# Fitting a nanobody to the helices and strands of an antibiotic biosynthesis monooxygenase

This site posed a problem of mixed chemistry. Helices bearing amide and charged groups bordered a largely hydrophobic pocket with a few polar side chains among its strands, and a binder had to accommodate both. The target was an antibiotic biosynthesis monooxygenase from Pseudonocardiales, possibly a single domain of it. All structures and outcomes described here were computed rather than measured.

Target sequence: MAIVVRAELRIAPGTREEFLKAATALTDAAAKEAGTLRYDWYTSDDPTEFVVIEEYADPDAALAHNQNCAVLLRRIGKVAEITSADLHGYLGPTLEAWVAERSFAHAYSPLG

Starting nanobody: QVQLQESGGGLVQPGGSLRLSCAASGRTDKYFIDGWFRQAPGKGREFVASISSDGDYTDYTDSVKGRFTISRDNAKNTMYLQMNNLKPEDTATYYCARVVFYFYVIRERDYEHWGQGTQVTVSS

Backbone model:
């Protein structure tokens, strides 16, 4: 069952170029991952605010993306903070535990 | 329910070498990241190196690149940090840590399981 994620990130002032290089590399890597179905970045009129929409075929696909992109995700972490994360689907115990430990994260089950 | 145990710390002269081990026991996960962190007295804990569960992806902080090598032996459920050409500034308590899932950003606070630490002292 697919997992859909919307995450908000805020970057440190003056780090936009570094962030965009890492985000572009993440998008390129995600495009090669069979279980990563969507990986789209969005910006706003606040130049430090970014949103990413991600879709994974199942919880294992999300974990595989994590492992595959660990270096890039750490580079993002040097310049950005996650301010919000909304996860949708049947997340499984690993993703549910992750959400439960973080006040900025919320889980939504399928309607039905 | 993952337990991590470091070993291999000690006293060494500048230019020397040490190999740290981190043995994991308990729950086995297919995907995770293992990392080494270090903390000198009066300082915050800093990232040293990390390795993916399959061993294919490694990362290092700039100050240790070319001197430290992270590796793992999955048959033994053990991660290693080979530390060569040690310097006084490498003196710290070294901790191994594991994160099973981090959604987007990998920081120290994302690591869920920690060892108790092993001391490395580099001194004449």
């Amino acid at each position: 069952m697919a997992i859909v994620v919307r995450a908000e990130l805020r970057i440190a002032p003056g780090t936009r170029e570094e962030f965009l290089k890492a985000a572009t590399a993440l998008t390129d890597a995600a495009a090669k991952e069979a279980g990563t179905l969507r990986y789209d970045w969005y910006t706003s009129d606040d130049p430090t605010e970014f949103v990413v929409i991600e879709e994974y075929a199942d919880p294992d696909a999300a974990l595989a993306h994590n492992q595959n992109c660990a270096v890039l995700l750490r580079r993002i972490g040097k310049v950005a903070e996650i301010t919000s994360a909304d996860l949708h689907g049947y997340l499984g115990p690993t993703l549910e535990a992750w959400v439960a430990e973080r006040s900025f994260a919320h889980a939504y089950s399928p309607l039905g | 329910q993952v337990q991590l145990q470091e070993s291999g710390g000690g006293l060494v002269q500048p230019g020397g070498s040490l190999r740290l081990s981190c043995a994991a026991s308990g729950r086995t996960d297919k995907y995770f990241i293992d990392g080494w962190f270090r903390q000198a007295p009066g300082k915050g804990r800093e990232f040293v190196a990390s390795i993916s569960s399959d061993g294919d992806y490694t990362d290092y902080t700039d100050s240790v690149k070319g001197r430290f090598t992270i590796s793992r032996d999955n048959a033994k459920n053990t991660m290693y940090l080979q530390m060569n050409n040690l310097k006084p500034e490498d003196t710290a308590t070294y901790y191994c840590a594991r994160v099973v899932f981090y959604f987007y950003v990998i920081r120290e606070r994302d690591y869920e399981h920690w060892g108790q630490g092993t001391q490395v002292t580099v001194s004449s």

Residues were numbered sequentially along each chain, without an antibody numbering scheme. In the starting model, binder CDR3 residues 101 to 106 lay in and around the pocket, while CDR1 and CDR2 met the helical stretch from target L63 to R74. A script chose the edits, applying each set to the running best, initially the starting nanobody.

## 1. S53D/F101W

The S53D/F101W change seemed to hurt predicted binding severely and was discarded. Binder S53 in CDR2 had hydrogen-bonded to target Q67, and F101 in CDR3 had rested against target L63, N66, T94, L95 and W98. The variant could not be placed reliably, so neither the added charge nor the larger ring could be singled out.

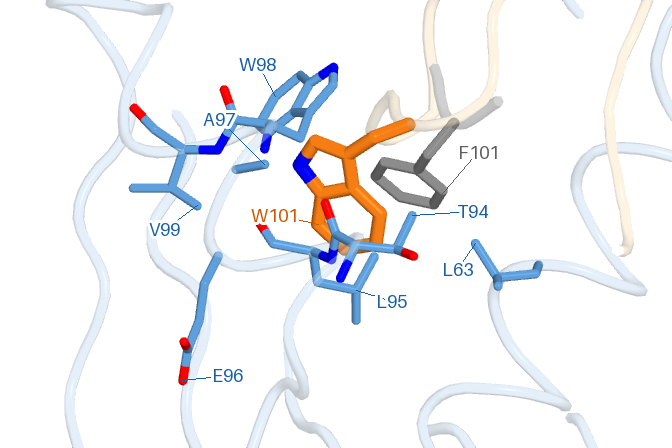
F101W overlaid on the earlier pose near target L63, T94, L95 and W98, with the old side chain gray, the new one orange and target residues blue. Dashes in these pictures mark polar contacts in a single prediction; the discussion ignores those that don't recur across predictions.

## 2. D59Y/F101L

Computed against the running best, D59Y/F101L was strongly negative for binding and was dropped. Binder D59 in CDR2 had touched target V71 and formed a salt bridge with R74, which tyrosine cannot make. Leucine at 101 removed an aromatic ring. Either loss might have mattered, but no dependable pose emerged.

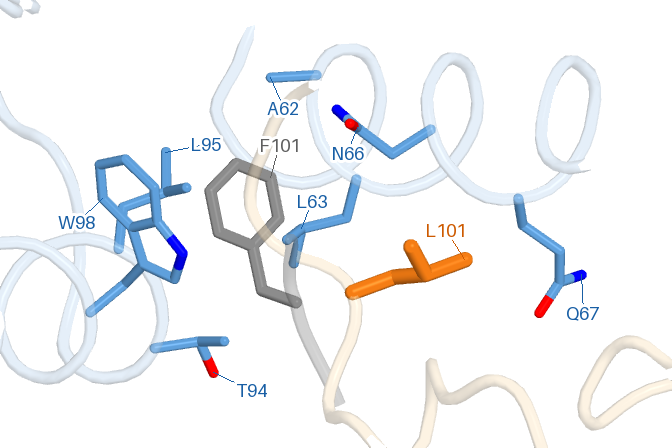
F101L near target L63, N66, T94, L95 and W98.

## 3. Y57I/F103L

Taken as a pair, Y57I/F103L appeared to favor predicted binding greatly and became the running best. In CDR2, I57 lost the tyrosine's hydrogen bond to target N68 and only grazed the helix. In CDR3, L103 kept target V5 and W98 but no longer touched E54. Nearby, binder S53 gained a backbone hydrogen bond to target Q67, while D54 lost its bond there. Leucine may have fitted the pocket more comfortably, although the edits were not separated.

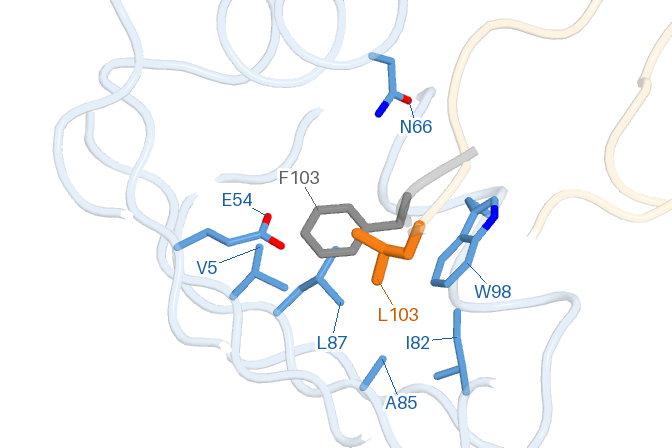
F103L among target V5, E54, I82 and W98.

## 4. D110R

The D110R change seemed to hurt modelled binding badly and was rejected. Binder D110 in CDR3 had formed a salt bridge with target R102, whereas the new arginine lay against target R74. Reversing the charge near these arginines probably replaced attraction with repulsion.

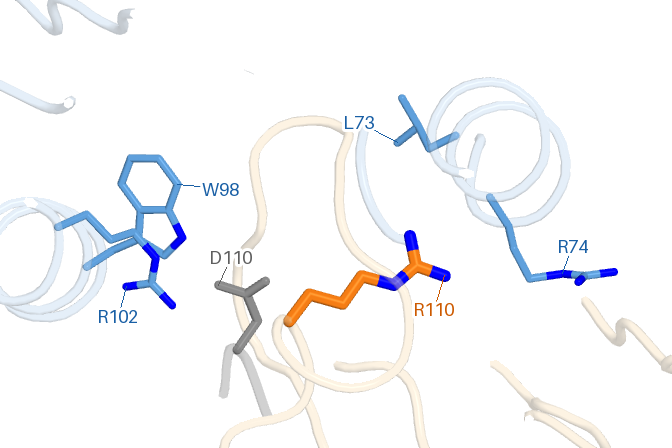
D110R with target L73, R74, W98 and R102.

## 5. F32Y

Relative to the running best, F32Y was computed to be flat for binding and was not kept. Both rings at this CDR1 position only brushed target Q67, so the added hydroxyl apparently had little to engage.

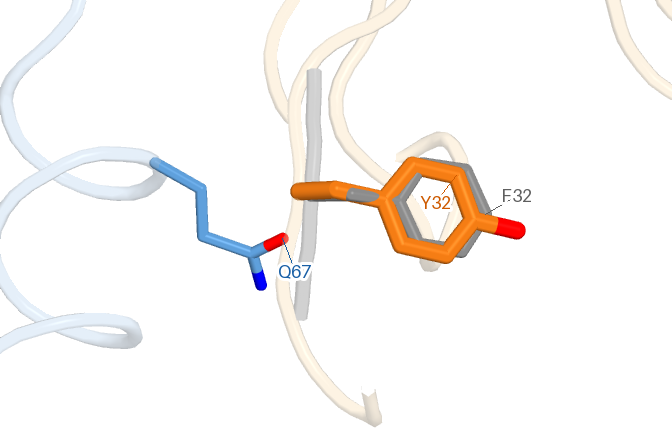
F32Y beside target Q67.

## 6. F32Y/D54E

Together, F32Y/D54E appeared binding-neutral in the prediction, leaving the running best unchanged. Binder Y32 remained peripheral, while the longer E54 in CDR2 reached target Q67 with a hydrogen bond. Binder D29 also bonded to target T94. Such bonds may scarcely repay the cost of displacing water.

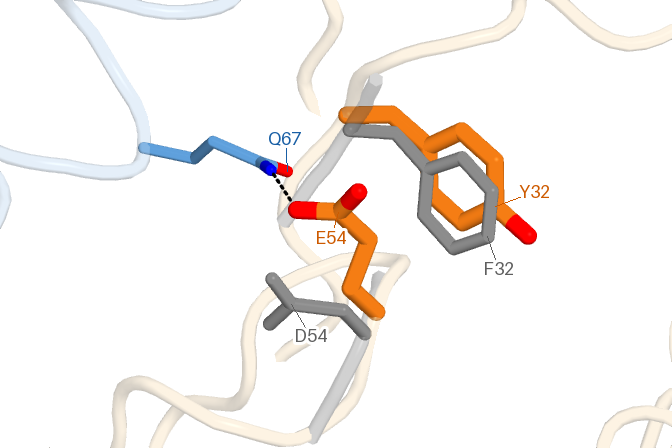
D54E and F32Y beside target Q67.

## 7. Y31W/L103T

The Y31W/L103T change seemed to weaken predicted binding sharply and was set aside. In CDR1, W31 covered the same target residues as tyrosine: D60, L63, A64 and Q67. Binder T103 retained target W98 and gained a backbone hydrogen bond to N66, but lost V5. A short, polar residue may have filled the pocket poorly, though a cost from tryptophan could not be excluded.

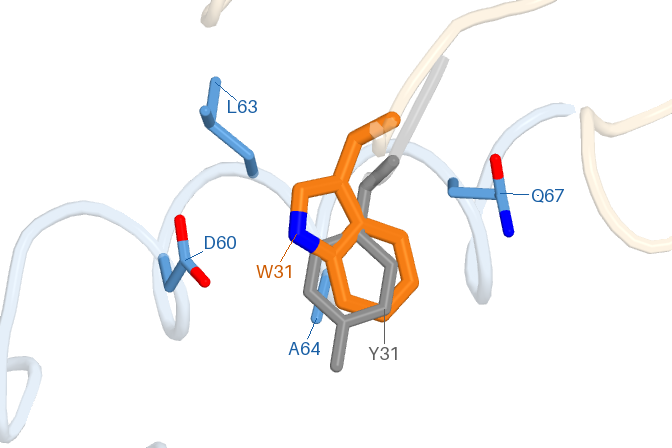
Y31W against target D60, L63, A64 and Q67.

## 8. V100A/L103F

Computed against the running best, V100A/L103F was heavily negative for binding and went no further. In CDR3, alanine largely gave up valine's packing against target L63 and T94. The restored binder F103 added target A7, E54, I82 and A85 to its neighbors. Broader contact thus brought no net benefit, perhaps because the ring crowded the pocket or because truncating position 100 loosened the loop.

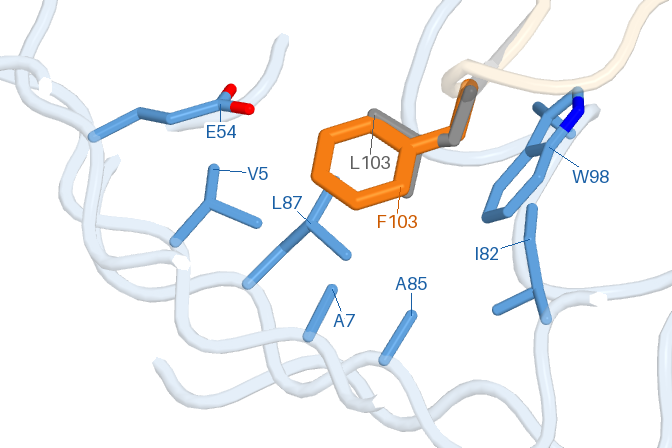
L103F among target V5, A7, E54, I82, A85 and W98.

## 9. S52R/F101V

In combination, S52R/F101V appeared to disfavor predicted binding strongly and was discarded. Binder S52 in CDR2 had sat against target Q67, and F101 against target L63, L87, L95 and W98. Arginine could have crowded the first site and valine underfilled the second, but the pose was too uncertain to tell.

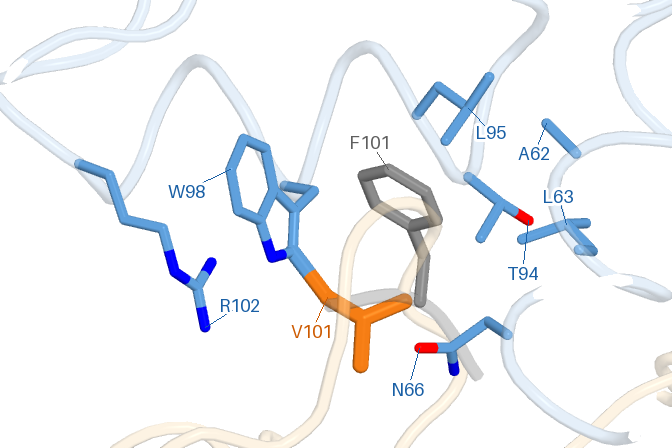
F101V near target L63, T94, L95 and W98.

## 10. V100D/L103V

The V100D/L103V change seemed to hurt computed binding greatly and was dropped. Binder D100 hardly reached target L63 and T94, and V103 exchanged target V5 for I82 while keeping W98. Binder Y104 also lost target L73 and I76. A charge beside hydrophobic surface and a shorter side chain in the pocket were both plausible causes.

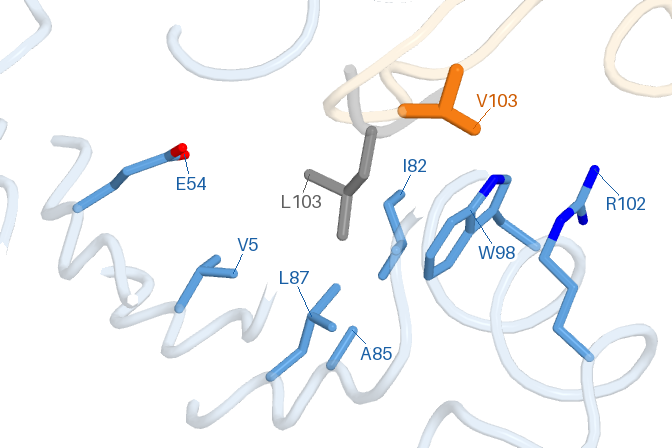
L103V near target V5, I82 and W98.

## 11. Y104L

Compared with the running best, Y104L was computed to be positive for binding and was carried forward. This CDR3 tyrosine had occupied the pocket, hydrogen-bonding to target Y39 and E54. Leucine gave up those bonds and the contacts with target L26, L73 and I76, kept L9, W41, V52 and E54, and added I82. Binder L103 and V105 gained target I82 and I76, respectively. The smaller side chain may have let the loop settle without burying a hydroxyl.

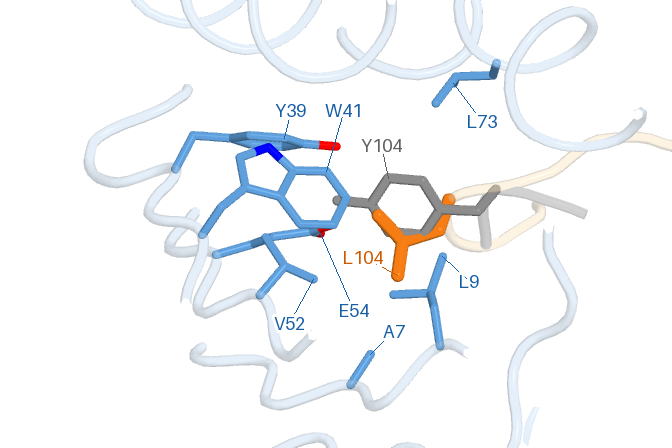
Y104L among target L9, Y39, W41, V52 and E54.

## 12. Y102L

Taken on its own, Y102L appeared binding-neutral in the model and was not adopted. This CDR3 residue lost target L73 and a hydrogen bond to the backbone of N66, but still touched N66 and bonded to it through its own backbone. The main chain therefore probably mattered more than the ring.

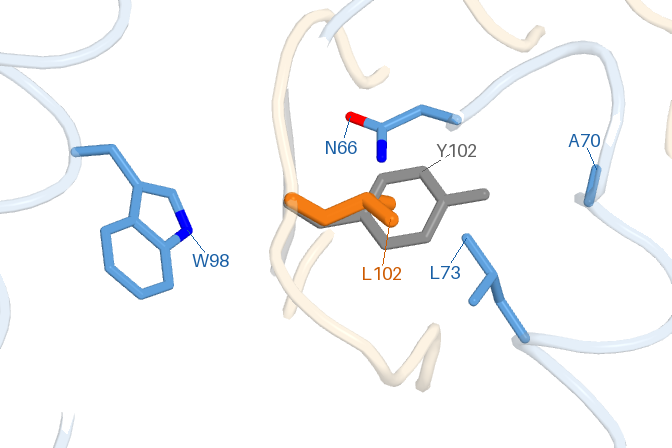
Y102L beside target N66, A70, L73 and W98.

## 13. Y102F/L103M

The Y102F/L103M change seemed to do little to predicted binding and was not retained. Binder F102 kept its backbone bond to target N66 and its packing, while M103 added target L87 to leucine's contacts. Methionine, similarly sized and nonpolar, was apparently tolerated. The salt bridge between binder D110 and target R102 disappeared, suggesting that design 4 had suffered more from the added positive charge than from losing that bridge.

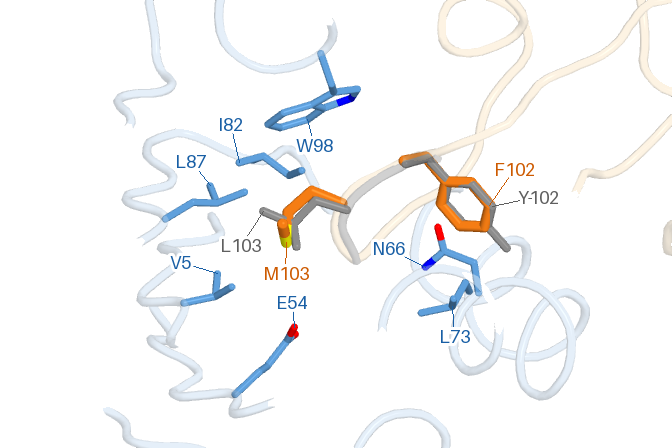
L103M and Y102F with target V5, N66, L73, I82, L87 and W98.

## 14. S53T/I106L

Computed against the running best, S53T/I106L was positive for binding and replaced it. Binder T53 preserved serine's hydrogen bonding to target Q67. In CDR3, L106 kept the main-chain bond with target L73 and the packing against L73 and R74. These unchanged contacts did not explain the gain. A small repositioning may have contributed, since binder K30 acquired a salt bridge with target D60, and the backbone of binder F32 bonded to Q67.

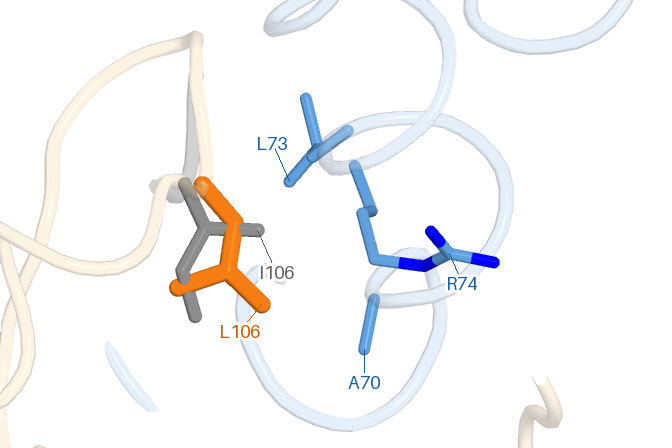
I106L against target A70, L73 and R74.

## 15. T58F

By itself, T58F appeared neutral for predicted binding and was left out. Both side chains at this CDR2 position only skimmed target V71, so the ring presumably found little surface to cover.

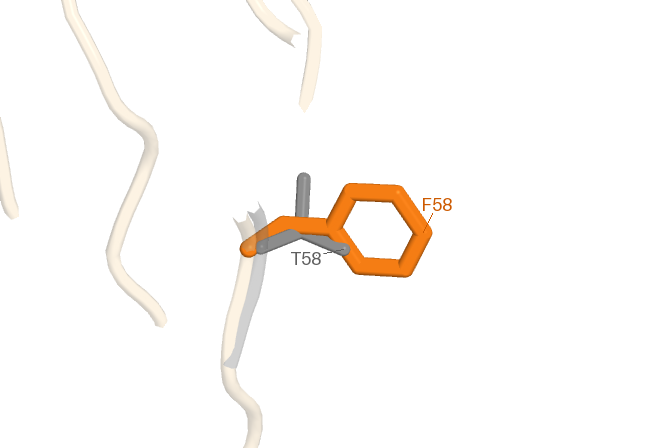
T58F, with no target residue near enough to be drawn.

## 16. V100F

The V100F change seemed to leave modelled binding about where it was and was not kept. Binder V100 now made only marginal contact with target L63, N66 and T94, and phenylalanine did no more despite its bulk.

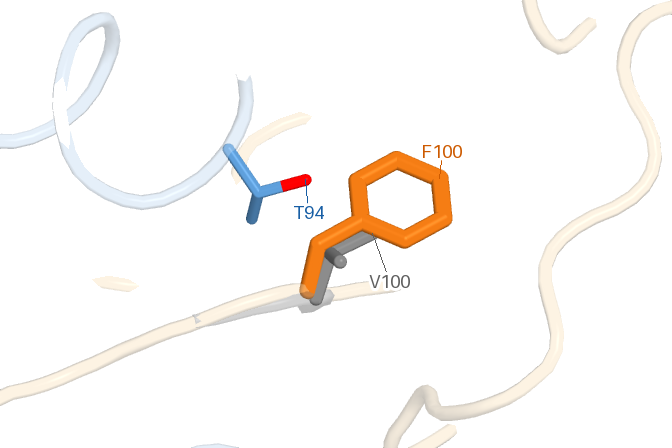
V100F near target T94.

## What the target wanted from a binder

The best overall was design 14, carrying S53T/Y57I/F103L/Y104L/I106L. It was predicted to bind far better than the starting nanobody, with a confidently modelled interface.

Final sequence: QVQLQESGGGLVQPGGSLRLSCAASGRTDKYFIDGWFRQAPGKGREFVASISTDGDITDYTDSVKGRFTISRDNAKNTMYLQMNNLKPEDTATYYCARVVFYLLVLRERDYEHWGQGTQVTVSS

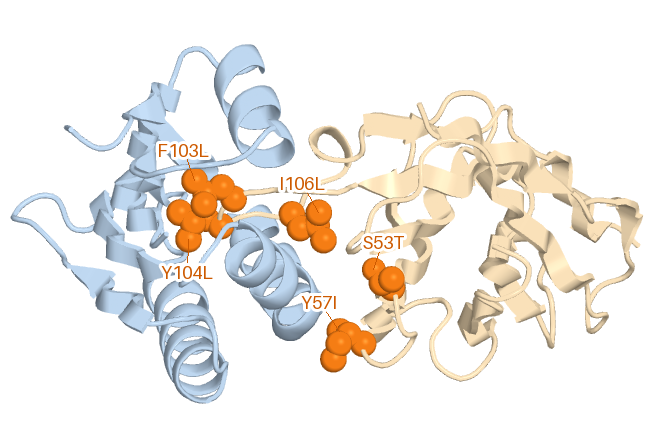
The whole final complex, with the target pale blue, the binder pale orange and side chains that differ from the start as orange spheres.

The predictions favored medium-sized hydrophobic side chains in the pocket: leucine at binder 104, against target L9, W41, V52 and I82, and leucine or methionine at 103, against target V5, I82 and W98. Binder F101, V105 and L106 surrounded this core. Every design replacing F101 lost a reliable pose, although each carried another edit. Position 102 accepted tyrosine, phenylalanine or leucine, with its backbone bound to target N66.

Along the helices, the favored design placed binder Y31 over target L63, a small hydroxyl residue at 53 beside target Q67, and complementary charges at binder K30 and D59, facing target D60 and R74. Enlarging binder positions 32, 54, 58 or 100 offered no predicted gain. The predictions argued against arginine at binder 110 and, less conclusively because the edits were paired, against threonine, valine or phenylalanine at 103 and alanine or aspartate at 100.